The target was aminoglycoside N(3)-acetyltransferase.

Target sequence: MTQDLPHTTATLATDLRNLGLTGGDVVLVHSAVAAIGFVAGHVQAVAEALLTVLGPHGTLIVPTHTPNNTDPATWERPPVPETWWPVIREQSPGFDPQRTPSRWMGALSETIRTWPGTLRSTHPETSFAAIGPLAATITADHPLHDGLGDRSPLGALYRADGKVLLLGCDHANNTSLHLAECRQPDPPAEPHGAAVRNPDGTSTWHTWTSPVADETDFDDIGRAYEKTGPVTTGRVGNATTRLMPQRALVDFATTWITQNRTT

Starting nanobody, numbered sequentially along the chain: EVQLVESGGGVVQPGRSLRLSCAASGFTLRRFSMHWVRQAPGKGLEWIGNIIVGGGTKYNPSLKSLVTISRDDSTNTLYLQMNSLRAEDTAIYYCARLSSIAKVVYRSYWGKGTLVTVSS

Folding the sequences together gives this model.
Amino acid sequence: MTQDLPHTTATLATDLRNLGLTGGDVVLVHSAVAAIGFVAGHVQAVAEALLTVLGPHGTLIVPTHTPNNTDPATWERPPVPETWWPVIREQSPGFDPQRTPSRWMGALSETIRTWPGTLRSTHPETSFAAIGPLAATITADHPLHDGLGDRSPLGALYRADGKVLLLGCDHANNTSLHLAECRQPDPPAEPHGAAVRNPDGTSTWHTWTSPVADETDFDDIGRAYEKTGPVTTGRVGNATTRLMPQRALVDFATTWITQNRTT
Amino acid sequence: EVQLVESGGGVVQPGRSLRLSCAASGFTLRRFSMHWVRQAPGKGLEWIGNIIVGGGTKYNPSLKSLVTISRDDSTNTLYLQMNSLRAEDTAIYYCARLSSIAKVVYRSYWGKGTLVTVSS
């Protein structure tokens, strides 16, 4: 719909505060910034609004995943020729936290990834970026086999009792639900591979196994959670936005998956 | 190795019904969300629906009254029942193990597809 006036850093900050985001919060943000509507200063103003509300004692986290830096054997639509697979594995430049752009994480995530002072975890597929006092803690020690589990930034957010903000998007994008998957007993697992850039500028192909990340029922989990769980829903600009404690969400989802994915 | 093999396609007259099968090997079907997707000639991929680990199904709203997805755990086979077929349902039909419909390019497993041609 048409807007009477553009949204601004100041009006977005007010909306975020009205939703319950406060100074000192530790928050993981998933965003579809187009849902906000027209913003004077575009995505930069959105980033500044978040940082303004969080203040010097708050920590902002975004996903900076790189699904295009994965094993070409798993690329199907479109696939690449099998004769290309060794070349891609061996001659790709490799994941570099500073150089490798995120893919499909939205404009806000990429803006924050490149923001001065932002740190990025080193996982070559499922990295996260963070800025603020807890950024080093959030992004440290991101092992290959636990890209979305307790030893990932999702686990660090859980231990920090942080929050999840769904800014103009829904639970299908709610990456914290993958932590609940990782916590299942004997979760189904699958192989992964990625090129990682070495300090000398060469790359190494790594392989590992991780629990399957299956977001197919995440909207169902979100709907169930919102019936009784703590969540604040409101508008940030034109965008329907949800703010929730990550622990409450993950604890609910852990039980839900146990009860509803068992056959 | 994960493998998916579709079958049951062919030429069918408008108004008829058809059941497609997808035989899975290399994994236990019921432990994963499974999808049916089709591609009409000259068009992009169209998601038909899924069956999630717990057995619930969801369908593309434009197709929901025409299709039913089911699975048989004892034979590790996924099914797509299609009713009241129309010429516009002519397509290659794929079964797939996907984690995300929006990111089907990466980390997905697909069969080679089975062609359904609806013509009088």

Every structure and every effect on binding described here was computed, and none was measured at the bench.

The first step was V104D, in the binder's CDR3, where the valine only grazed target R77. The mutation was predicted to be binding-neutral, and the starting design remained the parent. The aspartate also just brushed R77 and made no salt bridge, so the opposite charges probably had little chance to matter.

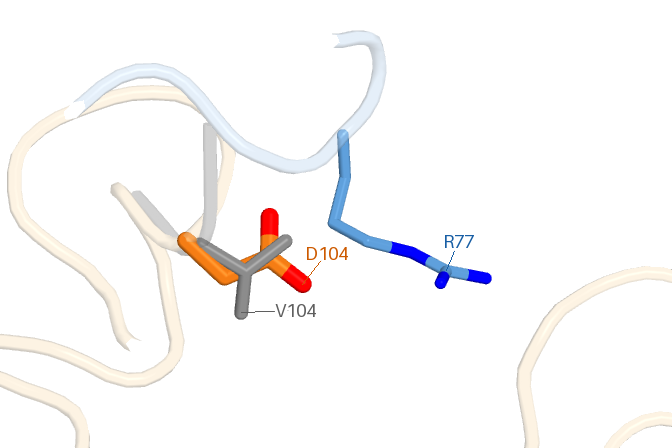
V104D beside target R77, with the old side chain in gray, the new one in orange and the target residue in blue. In every panel, a dashed line is a polar contact in that particular model; the text goes by what most predictions agree on, which may be fewer bonds.

Next came F32S in CDR1 with I52E in CDR2. The phenylalanine had rested on target V212, and the isoleucine on target T216 and D217. Think of this pair as a severe downgrade to predicted binding. The variant could not be placed reliably on the target. Removing a hydrophobic contact and putting an acid near D217 could each have hurt, but their effects could not be separated.

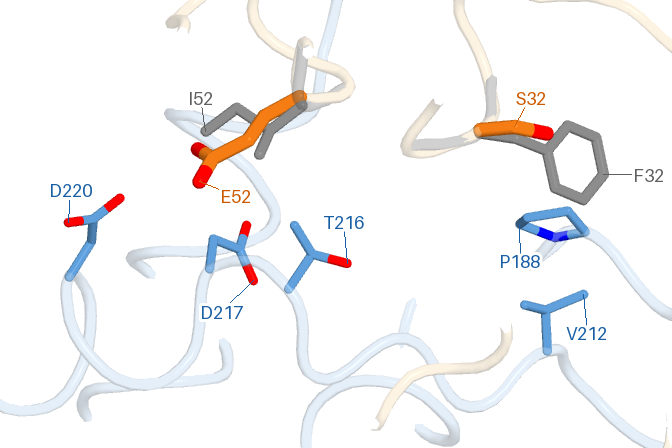
F32S and I52E laid onto the parent's pose, with target P188, V212, T216, D217 and D220.

The third step combined F32L with Y106W in CDR3. Binder F32 touched target V212, while Y106 lay against target P67, N68, W75 and W104. The modelled affinity improved, and this variant became the parent. L32 reached target P188 as well as V212, and W106 settled among target H65, T66, P67, T70, E125 and T126.

The pose shifted too. Binder S99 and S100 gained hydrogen bonds to target E190 and A213, and I101 met target L148, while V105 and R107 lost their backbone bonds to target E76 and T74. The benefit may have come from this reseating of CDR3, and neither mutation could be credited alone.

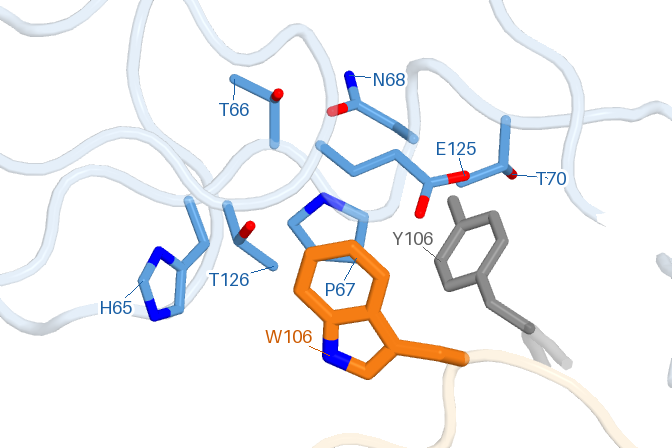
Y106W among target H65, T66, P67, N68, T70, E125 and T126.

In the new parent, I101K replaced a CDR3 isoleucine nestled against target L148, H178 and A213. The variant was predicted to associate far less readily than the parent. The lysine found no stable partner, and the bonds just gained by binder S99 and S100 disappeared. This largely nonpolar patch probably could not accommodate a charge.

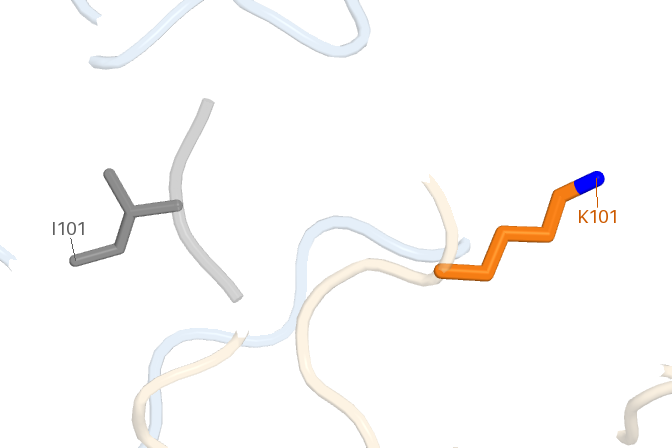
I101K, with the parent laid onto the new pose and no target residue near enough to draw.

V53I added a methylene to a CDR2 valine that leaned on target R261. Binding-wise, the variant was predicted to be impaired. The isoleucine still touched R261, but neighboring binder I52 lost contact with target D217, suggesting that the extra bulk nudged the loop.

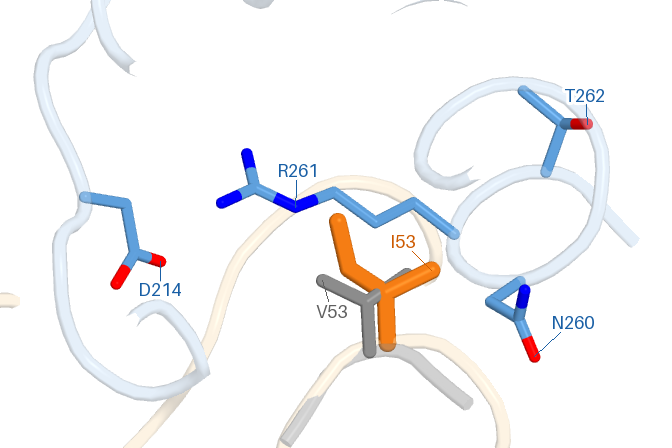
V53I with target D214, N260, R261 and T262.

The sixth step paired S33P in CDR1 with R97K in CDR3. S33 hydrogen-bonded to target D214 through both backbone and side chain and touched T216, while R97 formed a salt bridge with target E190. Together the mutations were a large loss for computed binding. K97 kept the bridge, but P33 merely rested against D214. Proline has neither an amide hydrogen nor a hydroxyl, which made it the likelier culprit, although it was not tested alone.

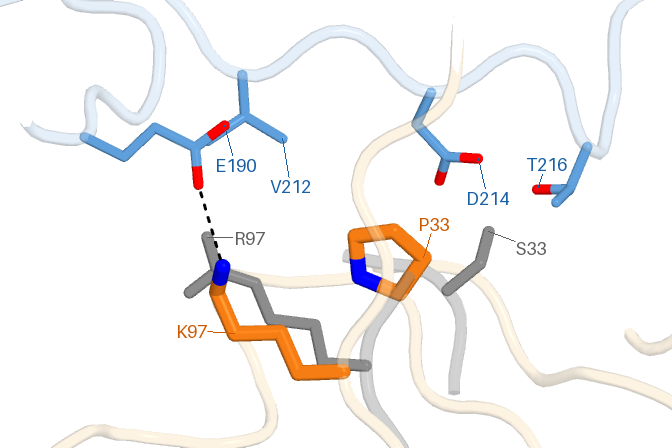
S33P and R97K with target E190, V212, D214 and T216.

I52K put a positive charge where the binder's isoleucine contacted target T216 and D217. This counted as an upgrade to predicted binding and was carried forward. The lysine preserved both contacts and formed a salt bridge with target D220, which binder K58 gave up. Position 52 was presumably the better place from which to address this acidic stretch.

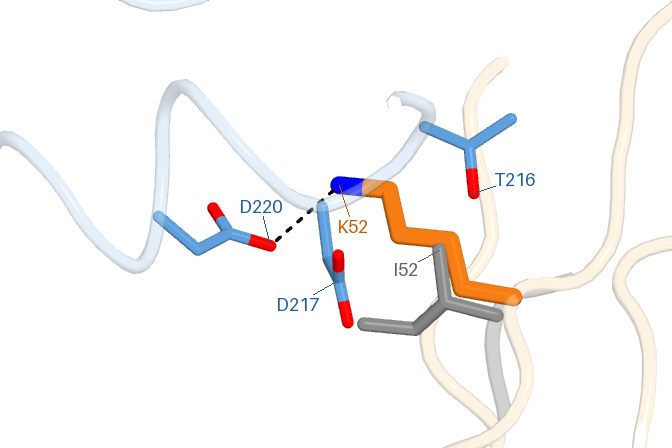
I52K beside target T216, D217 and D220.

S108H changed a CDR3 serine that hydrogen-bonded to the backbone of target T74 and W75 and touched E76. The computed affinity declined. Histidine lay against all three residues and bonded to the E76 backbone, but the serine's hydrogen bonds were gone. A small side chain seemed to let the two backbones approach closely.

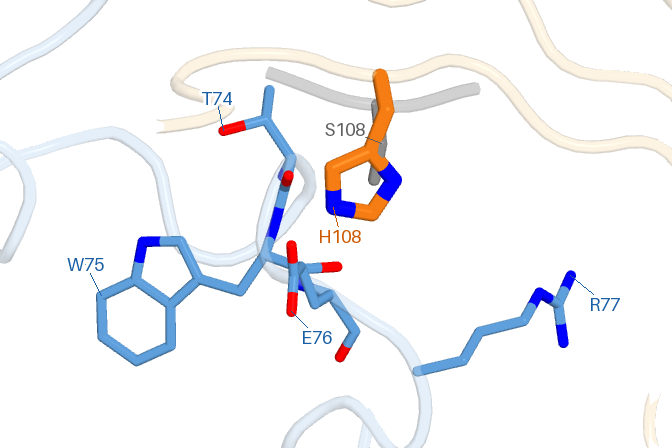
S108H with target T74, W75, E76 and R77.

W106F shrank the binder's ring lying among target H65, T66, P67, T70, E125 and T126. The variant was expected to associate more readily than the parent, and it took over that role. Phenylalanine retained only H65, P67 and E125, and binder S108 lost its contact with target E76. The contacts alone did not explain the gain, though the smaller ring may have fitted with less strain.

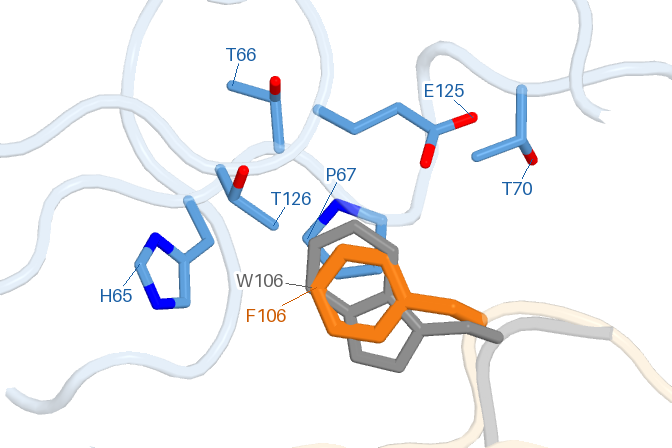
W106F among target H65, T66, P67, T70, E125 and T126.

K52W exchanged the CDR2 lysine, which lay along target T216 and D217 and paired with D220, for a large aromatic residue. In terms of predicted binding, the variant was impaired. Tryptophan spread across target D214, T216, D217 and R261, but the salt bridge went, as did the hydrogen bonds from binder R30 and R31 to target T263 and D186. New contacts, including a salt bridge from R31 to D186, apparently did not compensate.

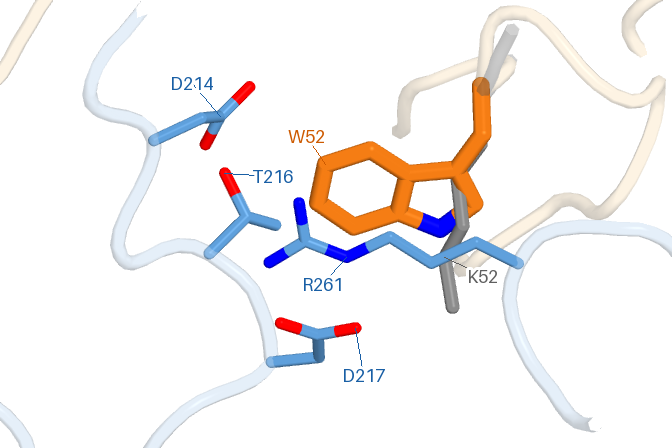
K52W with target D214, T216, D217 and R261, the parent laid onto the new pose.

K52R replaced that same lysine, the partner of target D220, while keeping its charge. It came out binding-neutral in the prediction, so the lysine stayed. Arginine bridged to both target D219 and D220 and bonded to the T216 backbone, while binder S108 and Y109 lost contacts with target T74. These changes may have cancelled, or the positive charge may simply have been what mattered.

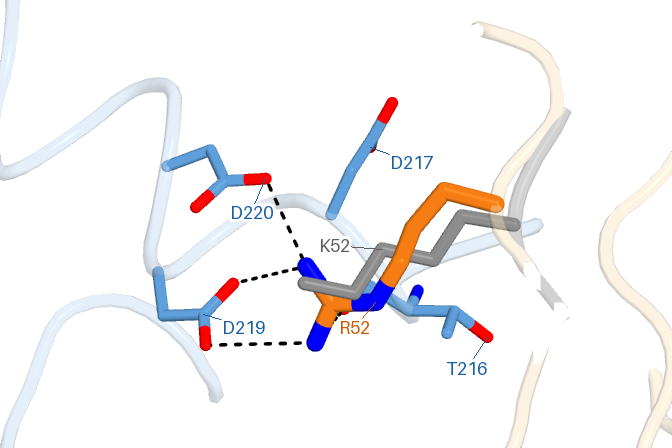
K52R beside target T216, D217, D219 and D220.

A102L enlarged a CDR3 alanine whose backbone hydrogen-bonded to target N173. Think of it as a downgrade to modelled binding. Leucine touched target H30, P63, M105 and N173, and its backbone bonded to target E215 instead. Making room for it probably displaced the loop at a cost that the added contact did not repay.

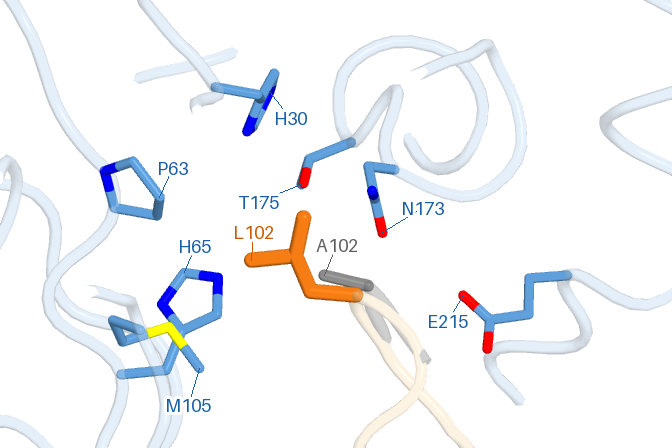
A102L among target H30, P63, H65, M105, N173, T175 and E215.

S108R and Y109D then changed adjacent CDR3 residues, the serine bonded to the backbone of target T74 and the tyrosine resting against that threonine. The predicted affinity fell sharply. R108 turned to target E190 and the P191 backbone, and D109 had no lasting partner. Binder F106 lost target H65 and E125, and R107 lost its salt bridge to E125. The pair appeared to unseat this part of the loop, though the share of each was unclear.

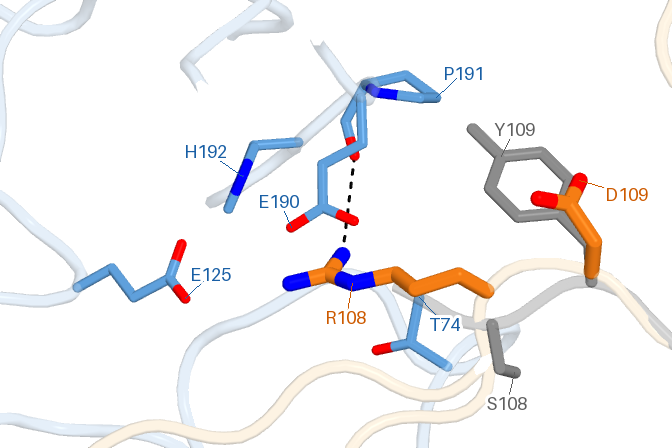
S108R and Y109D with target T74, E125, E190, P191 and H192, the parent laid onto the new pose.

S99T added a methyl group to the CDR3 serine that hydrogen-bonded to target E190. Computed binding was essentially unchanged, and the parent was kept. Threonine preserved the bond and made additional contact with target E190 and A213, suggesting that the shared hydroxyl did the useful work.

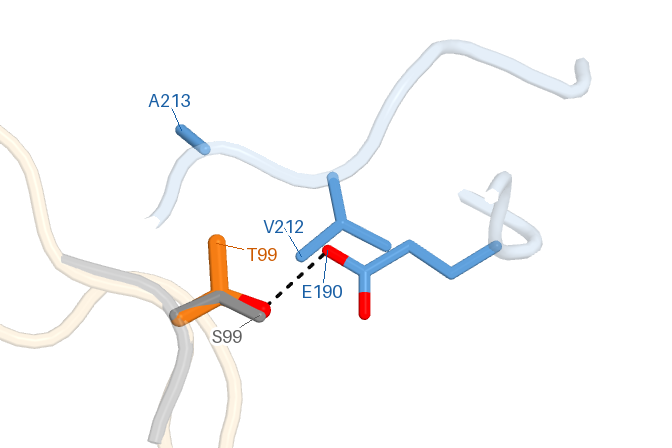
S99T with target E190, V212 and A213.

S33G removed the CDR1 side chain that bonded to target D214 and touched T216. The variant was predicted to associate much less readily than the parent. Glycine kept only the backbone bond to D214, and binder R30, R31 and L32 lost interactions with target T263, D186 and P188, respectively. Consistent with the proline variant, this suggested that the serine anchored CDR1, and glycine's flexibility may have added to the cost.

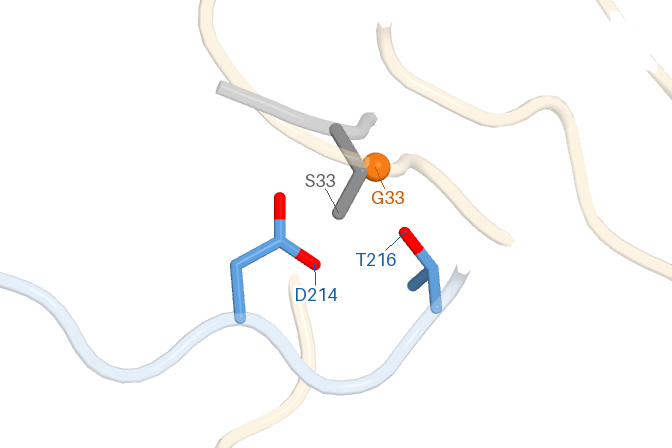
S33G beside target D214 and T216.

R31M in CDR1 was tried together with I101L in CDR3. The arginine had bonded to the backbone of target D186 and leaned on P188, and the isoleucine had sat against target L148, H178 and A213. The pair was a heavy loss for predicted binding. No dependable pose emerged, so contacts could not show whether the missing arginine, the altered branching at binder position 101 or both were responsible.

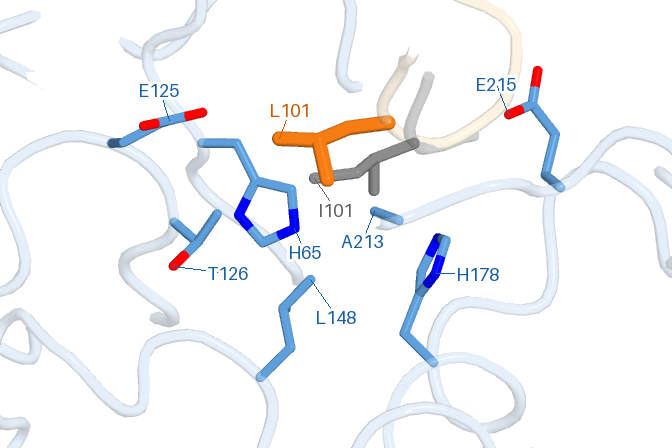
I101L with target H65, E125, T126, L148, H178, A213 and E215.

The best design overall was therefore the parent established by W106F. It differed from the start by F32L, I52K and Y106F, and it was predicted to bind far better, with a confidently modelled interface.

Its sequence: EVQLVESGGGVVQPGRSLRLSCAASGFTLRRLSMHWVRQAPGKGLEWIGNIKVGGGTKYNPSLKSLVTISRDDSTNTLYLQMNSLRAEDTAIYYCARLSSIAKVVFRSYWGKGTLVTVSS

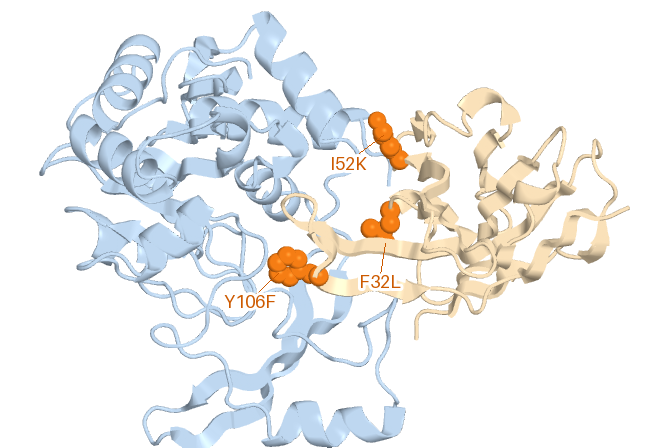
The whole final complex, with the target in pale blue, the binder in pale orange and the side chains that differ from the start as orange spheres.

Taken together, the predictions favored a binder whose CDR3 fitted closely among the target's loops. That meant isoleucine at 101 against target L148, H178 and A213, and an aromatic ring at 106 against target H65, P67 and E125, with phenylalanine preferred to tryptophan. Small residues were favored at 102 and 108, where they bonded to target N173 and T74, and either serine or threonine served at 99. Binder R97 and R107 supplied salt bridges to target E190, and R107 also to E125, although neither was varied alone.

Outside CDR3, the predictions favored serine at binder position 33 to hold target D214, lysine or arginine at 52 facing target D220, and valine over isoleucine at 53. The best design also had a hydrophobic residue at 32 against target P188 and V212, and arginine at 31 beside target D186. What they argued against in the binder was a charge like lysine's at 101, loss of the hydroxyl at 33, a bulky neutral ring at 52 and extra bulk at 53, 102 or 108, even when the larger side chain touched more of the target.